The target is the ribonuclease VapC from Planctomycetota.

Target sequence: MNPCFGDTSYFLAMLIPSDVNHAAAMRWARVNRRPIISTEYVVVEVGNFLSPPRTRRLLVRFMDTLRSSHRFSLIPASSDLLERGIRLYEDRSDKSWSLTDCISFVVMRERDISEALTGDRHFEQAGFRALLKQAP

Starting nanobody, numbered sequentially along the chain: QVQLVESGGGLVQAGGSLRLSCVVSGSDFFFSLNGWYRQAPGKQRELVAAIYLEVSIKYVDSVKGRFTISKDNAKKTVYLQMNSLKPEDTADYFCNLIELLVGPEEVWGQGTQVTVSS

Structure prediction before any mutation:
């Protein structure tokens, strides 16, 4: 099966039942058997969102779940990846894409991944399918 | 591997109460959808209640207001508090667990019998 990319908005939707994307994320999670690839930059964003005391412990459980799954791959942060993400960020001064999104797009292009578990329209602007915006 | 062990079933008179427990071992399925199902003799297994991330999300109509599902992550245990029991609640009760964060993986317990006498 071809992998899909796991974006910050998917993981937060799964972790926070009140998230606007929760229902869509659950619908996809129940049927998606494709491998999921993500980056340590996405993990940083998730961790930052979980930083309040009430949710801080969720990060360790989140990481334990990801590490134990054979369906998930996490791409390490690196200076090379960061610099390539920054180059895309600079080249697209006409867009409001976050640096994390730019890094995600670099990864997706390199690995021929065309679909992401995300509700973020920026993925569509970059030429990818945003799975949470459509039915499984 | 991952195992689910139910307990707390038994014989009780109508109007009584029971608390079912489902203990998870062999994995930390912290971000899981947990459910209690029941199956009476000759009937199909039906969902009774479901919970995700300590928030109850569903009850079958016949148990609303009488049953409460809850989850204790420190004890890795899912509970079903059953009050105002009726003879029609008599069934084998099964817990299940579905890991959803990075792909669906479903596990079932062996069941615990609940018998409600009139």
């Amino acid at each position: 099966m071809n992998p899909c990319f796991g974006d910050t908005s998917y993981f937060l939707a799964m972790l926070i039942p009140s998230d606007v994307n929760h229902a869509a994320a659950m619908r996809w999670a129940r049927v998606n058997r494709r491998p999921i690839i993500s980056t340590e930059y996405v993990v940083v964003e998730v961790g930052n969102f979980l930083s309040p005391p009430r949710t801080r412990r969720l990060l360790v459980r989140f990481m334990d779940t990801l590490r134990s799954s054979h369906r998930f791959s996490l791409i390490p942060a690196s200076s090379d990846l960061l610099e390539r993400g920054i180059r895309l960020y600079e080249d697209r001064s006409d867009k409001s894409w976050s640096l994390t999104d730019c890094i995600s797009f670099v990864v997706m292009r390199e690995r021929d991944i065309s679909e992401a578990l995300t509700g973020d329209r920026h993925f569509e602007q970059a030429g990818f399918r945003a799975l949470l915006k459509q039915a499984p | 591997q991952v195992q689910l062990v139910e307990s707390g079933g038994g014989l009780v008179q109508a109007g009584g109460s029971l608390r079912l427990s489902c203990v998870v071992s062999g994995s930390d399925f912290f971000f899981s959808l947990n459910g209690w199902y029941r199956q009476a003799p000759g009937k199909q297994r039906e969902l009774v209640a479901a919970i995700y991330l300590e928030v109850s999300i569903k009850y079958v109509d016949s148990v609303k207001g009488r049953f409460t599902i809850s989850k204790d992550n420190a004890k890795k245990t899912v509970y079903l508090q059953m009050n105002s029991l009726k003879p029609e609640d008599t069934a084998d009760y099964f817990c299940n667990l579905i890991e959803l964060l990075v792909g669906p993986e479903e596990v079932w317990g062996q069941g615990t019998q609940v018998t409600v006498s009139s």

The structures and effects described here come from a computational model and remain unverified predictions.

## Round 1: L33G

L33, in the binder's CDR1, only grazes the target's R30. With L33G, the predicted association with the target deteriorates sharply. The model finds no reliable placement for the variant, and so small a lost contact does not explain why. The leucine may help support the binder's own loops, a job that flexible glycine cannot do. The starting sequence remains the working design.

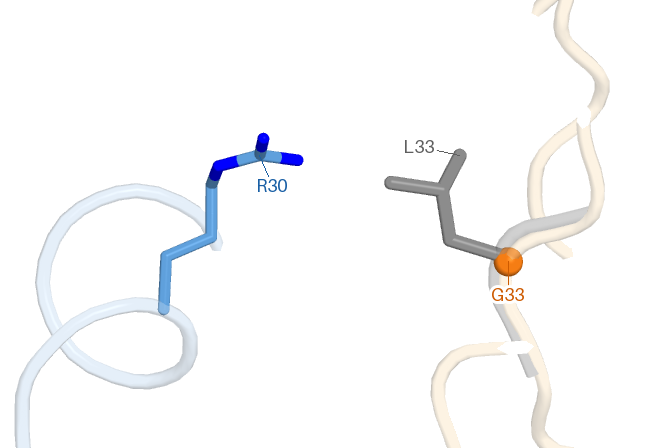
L33G laid onto the earlier design's pose near the target's R30, with the old side chain in gray, the new one in orange and target residues in blue. The close-ups each come from a single predicted structure, whose polar contacts are dashed; the discussion ignores those that don't recur across predictions.

## Round 2: L100M

The binder's L100, in CDR3, rests against M26, A29 and R30 on a target helix. L100M is predicted to be neutral for binding. Methionine touches the same residues, which suggests that one medium-sized hydrophobic side chain can stand in for another here. The working design keeps leucine.

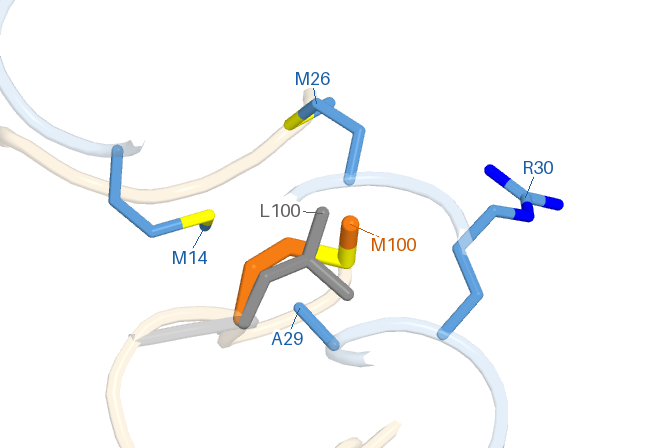
L100M with the target's M14, M26, A29 and R30.

## Round 3: G103H

G103, in the binder's CDR3, lightly brushes the target's loop residues N32 and R71. In the modelled complex, the G103H variant binds about as favorably as the working design. Histidine leans on R71, but the binder's L101 loses its backbone hydrogen bond to the target's Y10 and its packing against F62. The gain and losses may cancel, and the mutation is not kept.

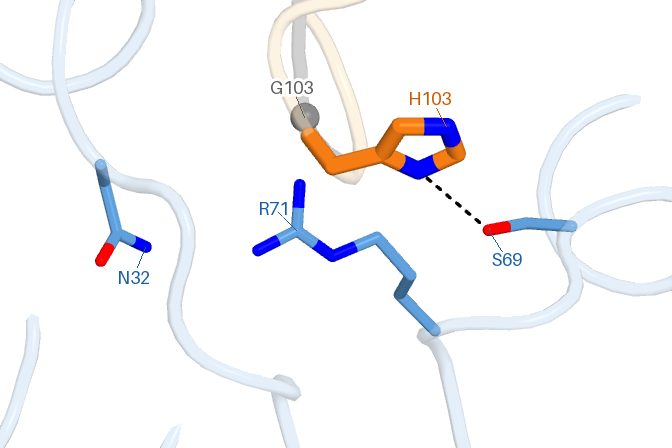
G103H with the target's N32, S69 and R71.

## Round 4: L33Y and P104K

The binder's L33 lies at the edge of the target's R30. Its P104, in CDR3, sits against the target's R30, N32 and R33 and makes a backbone hydrogen bond to R33. Next to the working design, the double variant is predicted to bind far worse. No dependable bound arrangement emerges. Tyrosine may be too bulky, or lysine may loosen the loop and bring positive charge too near the arginines. The effects cannot be separated, and both mutations are dropped.

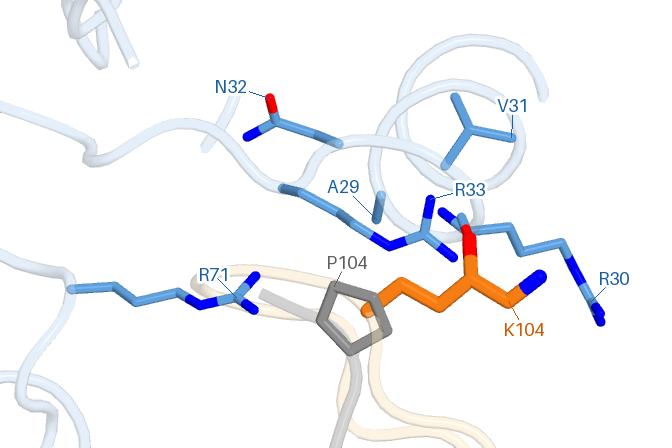
P104K with the target's A29, R30, V31, N32, R33 and R71.

## Round 5: Y52G and V55R

In the binder's CDR2, Y52 lies against the target's M14, H22 and M26 and hydrogen-bonds to the backbone of M14, while V55 touches the target's P17. With Y52G and V55R, the modelled association weakens greatly. The variant cannot be placed on the target with confidence. Removing the tyrosine ring is a plausible cause, although the long, charged arginine could also contribute. Neither mutation is kept.

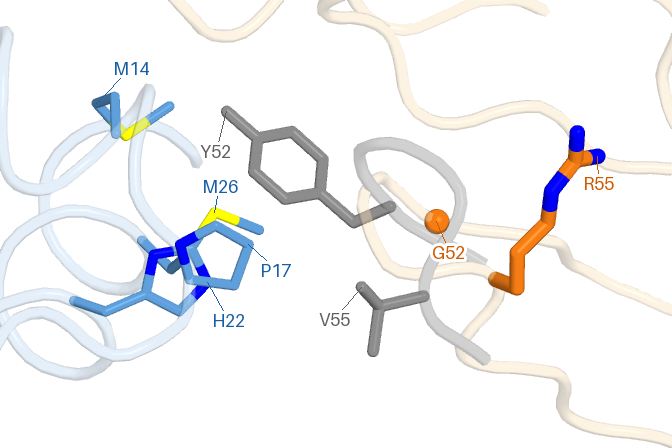
Y52G and V55R with the target's M14, P17, H22 and M26.

## Round 6: L101W and V102N

The binder's L101, in CDR3, contacts the target's M14, F62 and T65, with a backbone hydrogen bond to Y10. Its neighbor V102 touches the target's S69 and F72. Together, L101W and V102N are predicted to be favorable for binding.

Tryptophan retains the leucine's packing partners and also reaches F11, L15 and F72, though the bond to Y10 is gone. Asparagine hydrogen-bonds to S69, and the binder's E105 gains a salt bridge with the target's R33. The large indole ring probably fills a hydrophobic pocket more completely, while the amide suits the polar loop beside it. Neither mutation can be credited alone, and both enter the working design.

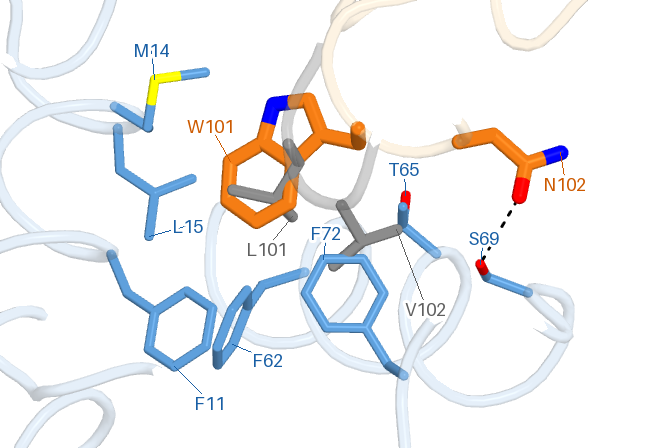
L101W and V102N with the target's F11, M14, L15, F62, T65, S69 and F72.

## Round 7: Y52V and P104Q

The binder's Y52 still contacts the target's M14, H22 and M26. Its P104 now lies against the target's R30, V31 and R33, keeping the backbone bond to R33. In the model, the variant with Y52V and P104Q binds much less favorably than the working design. It has no trustworthy pose. Valine lacks tyrosine's reach and hydroxyl, and glutamine lacks proline's rigidity, so either could be responsible. Both are discarded.

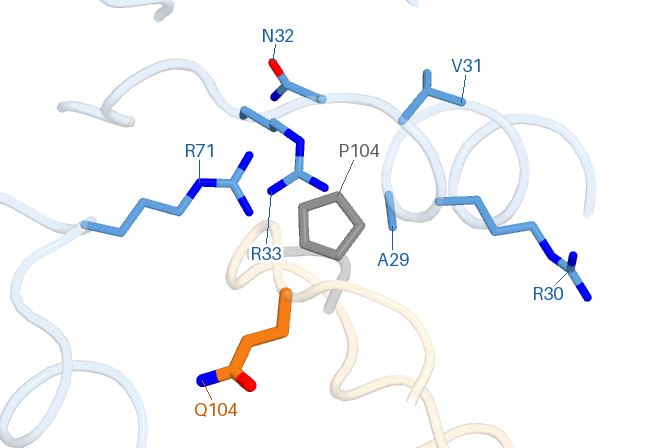
P104Q laid onto the earlier design's pose, with the target's A29, R30, V31, N32, R33 and R71.

## Round 8: I98Q

I98, in the binder's CDR3, makes only glancing contact with the target's R30. Next to the working design, the I98Q variant is predicted to bind better. Glutamine hydrogen-bonds to both the backbone and the side chain of R30. Elsewhere, the binder's W101 gains a backbone hydrogen bond to the target's S69, while the binder's F31 loses contact with the target's F62.

An amide can both donate and accept hydrogen bonds, so it probably makes use of polar groups that isoleucine could not engage. I98Q is carried forward.

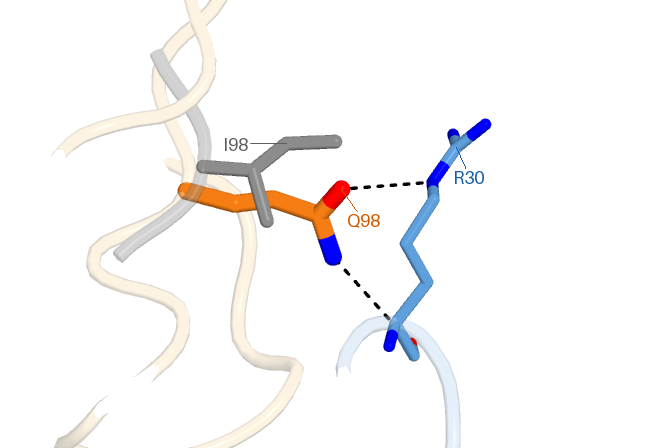
I98Q with the target's R30.

## Round 9: Y52H

The binder's Y52 spans the target's M14, H22 and M26, with its hydrogen bond to the M14 backbone. With Y52H, the computed association deteriorates markedly. Histidine retains only the contact with M26. The binder's S56 also loses a hydrogen bond to the target's H22, and the binder's L33 loses the packing it has by now acquired against the target's M26 and R30.

Gains at the binder's F31 and P104 apparently do not compensate. The smaller ring seems unable to bridge this surface, a shortcoming that glycine and valine would share. Tyrosine stays.

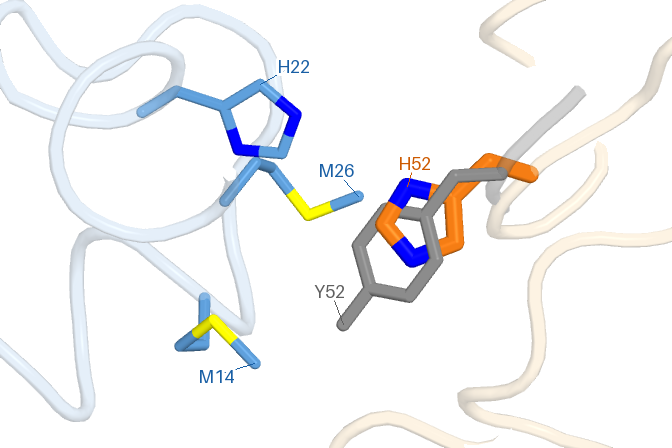
Y52H with the target's M14, H22 and M26.

## Round 10: V55T

The binder's V55 rests on P17 in a target loop. V55T is favorable for predicted binding. Threonine makes only faint contact with P17, so the contacts do not explain the gain. It has nearly the shape of valine, with a hydroxyl replacing one methyl group, and may be more comfortable at a partly exposed position. V55T joins the working design.

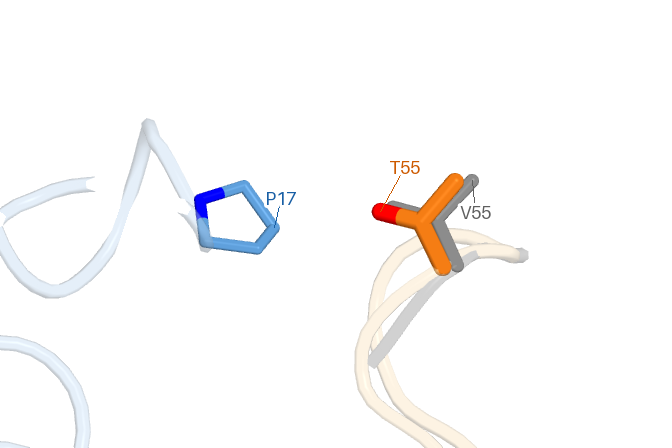
V55T with the target's P17.

## Round 11: G103S

The binder's G103 remains on the fringe of the target's N32 and R71. In the modelled complex, the G103S variant binds about as favorably as the working design. Serine just grazes R71. Together with the histidine result, this suggests that the position has room for a side chain but gains little from one. Glycine is retained.

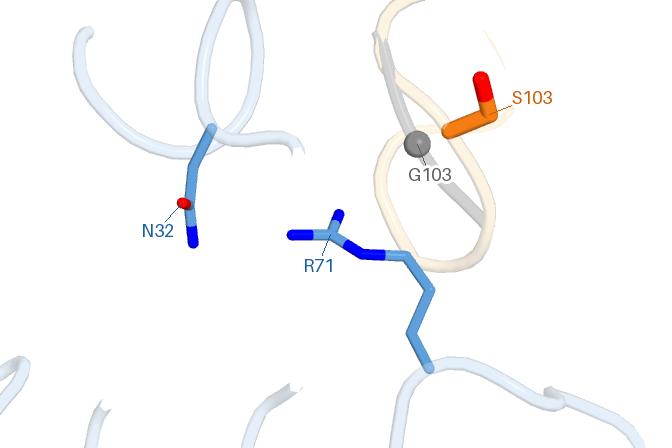
G103S with the target's N32 and R71.

## Round 12: Y52H

Y52H is now made in the design containing T55, where the binder's tyrosine has the same contacts with the target's M14, H22 and M26. Next to the working design, this variant is predicted to bind far worse. Histidine again touches only M26. The binder's S56 loses both its packing and its hydrogen bond with the target's H22, and the binder's Q98 loses its bond to the backbone of the target's R30. The same result in two backgrounds suggests that tyrosine also holds neighboring contacts in place, and it is kept.

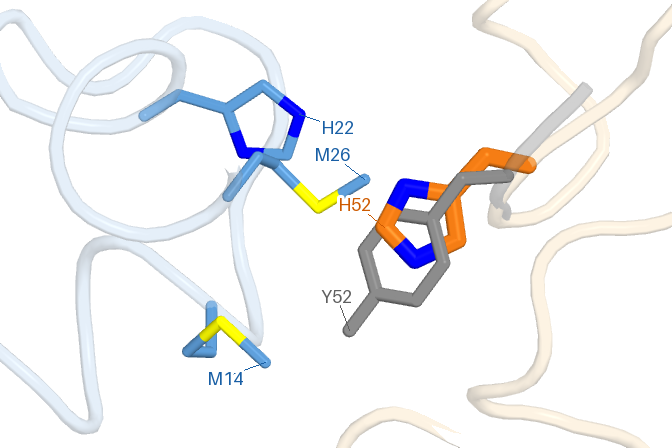
Y52H with the target's M14, H22 and M26.

## Round 13: F31D

F31, in the binder's CDR1, lies against the target's helical residues L15, R61 and T65. With F31D, the predicted association deteriorates severely. The model cannot settle on a bound pose. Although aspartate could in principle pair with R61, the phenyl ring probably matters for covering L15 and the nonpolar parts of R61 and T65. A short, charged side chain would cover them poorly and be costly to bury. The mutation is dropped.

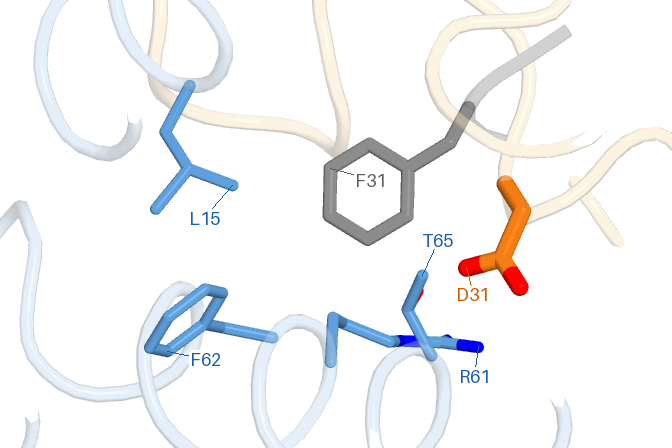
F31D with the target's L15, R61, F62 and T65.

## Round 14: F31N

The same binder phenylalanine, in contact with the target's L15, R61 and T65, is changed to asparagine. F31N is predicted to be strongly unfavorable for binding. Asparagine hydrogen-bonds to T65 but gives up the ring's packing. The binder's F30 also loses contact with the target's L58, and the binder's W101 with the target's L66. Since a neutral amide fares badly too, the loss of hydrophobic bulk explains both substitutions better than charge does. Phenylalanine stays.

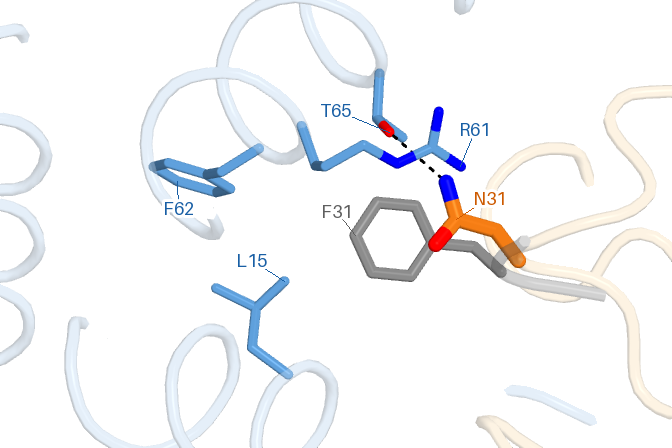
F31N with the target's L15, R61, F62 and T65.

## Round 15: L100Y

The binder's L100 now nestles among the target's M14, M26, A29 and R30. In the model, the L100Y variant binds much less favorably than the working design. Tyrosine keeps those partners and adds a hydrogen bond to R30 and a backbone hydrogen bond to the target's R71, with further gains at the binder's F31 and P104.

However, the binder's L33 loses its packing against the target's M26 and R30, and the binder's S56 loses its bond to the target's H22. The rigid ring may disturb the surrounding fit where flexible methionine did not. Added hydrogen bonds do not guarantee a better design, and leucine is retained.

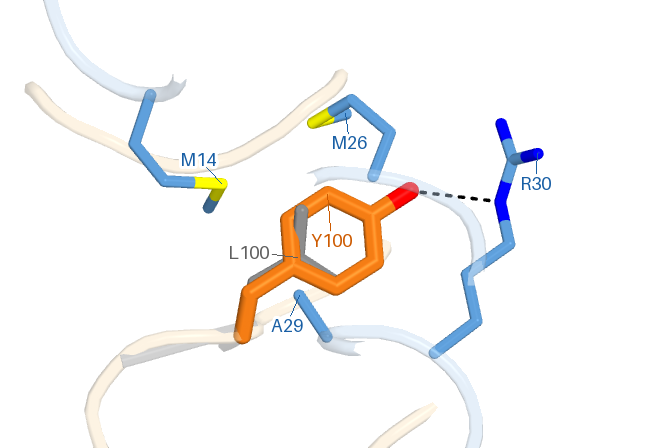
L100Y with the target's M14, M26, A29 and R30.

## Round 16: L33A and G103L

The binder's L33 sits against the target's M26 and R30, while its G103 skims the target's N32 and R71. Next to the working design, the variant with L33A and G103L is predicted to bind worse. Alanine scarcely reaches R30, and the new leucine contacts the target's R33. The binder's Q98 gains packing against the target's R30, and its N102 gains a backbone bond to R71. Shortening residue 33 is the likelier cause, given L33G and the tolerance seen at 103, but neither mutation is tested alone. Both are dropped.

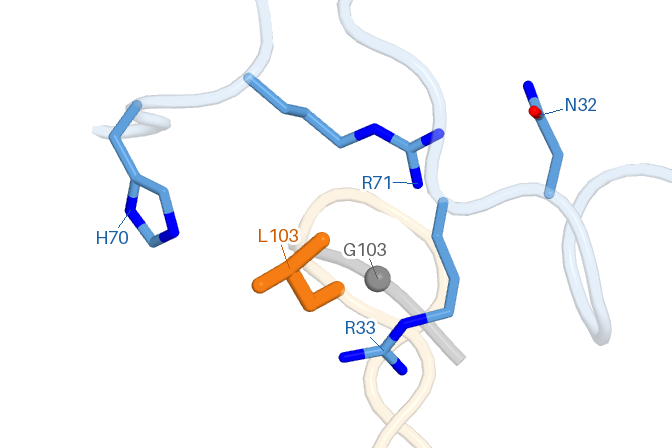
G103L with the target's N32, R33, H70 and R71.

## What the predictions favor

The best design is the one from round 10. It carries V55T, I98Q, L101W and V102N, has a confidently modelled interface and is predicted to bind far better than the starting nanobody.

Final sequence: QVQLVESGGGLVQAGGSLRLSCVVSGSDFFFSLNGWYRQAPGKQRELVAAIYLETSIKYVDSVKGRFTISKDNAKKTVYLQMNSLKPEDTADYFCNLQELWNGPEEVWGQGTQVTVSS

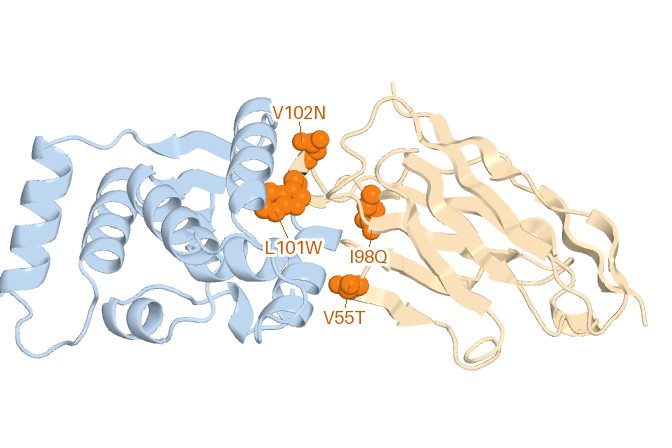
The whole final complex, with the target in pale blue, the binder in pale orange and the side chains that differ from the start as orange spheres.

The predictions favor large aromatic side chains at three binder positions. W101, introduced together with N102, fills the pocket formed by the target's F11, M14, L15, F62, T65, L66 and F72. F31 covers the target's L15, R61 and T65, and Y52 bridges its M14, H22 and M26. Beside the target's M26 and R30, aliphatic side chains are preferred, with leucine at binder position 33 and leucine or methionine at 100.

Around this core, the model favors polar groups with specific partners. The binder's Q98 bonds to the target's R30, N102 to S69 and E105 to R33. Threonine is preferred to valine at 55, and position 103 accepts glycine, serine or histidine. Proline is the cautious choice at 104, although it is only ever replaced alongside another mutation.

The changes to avoid in the binder are small polar residues at 31, smaller side chains at 52, glycine at 33 and tyrosine at 100. On this target, new hydrogen bonds are predicted to help when they leave the hydrophobic core largely intact.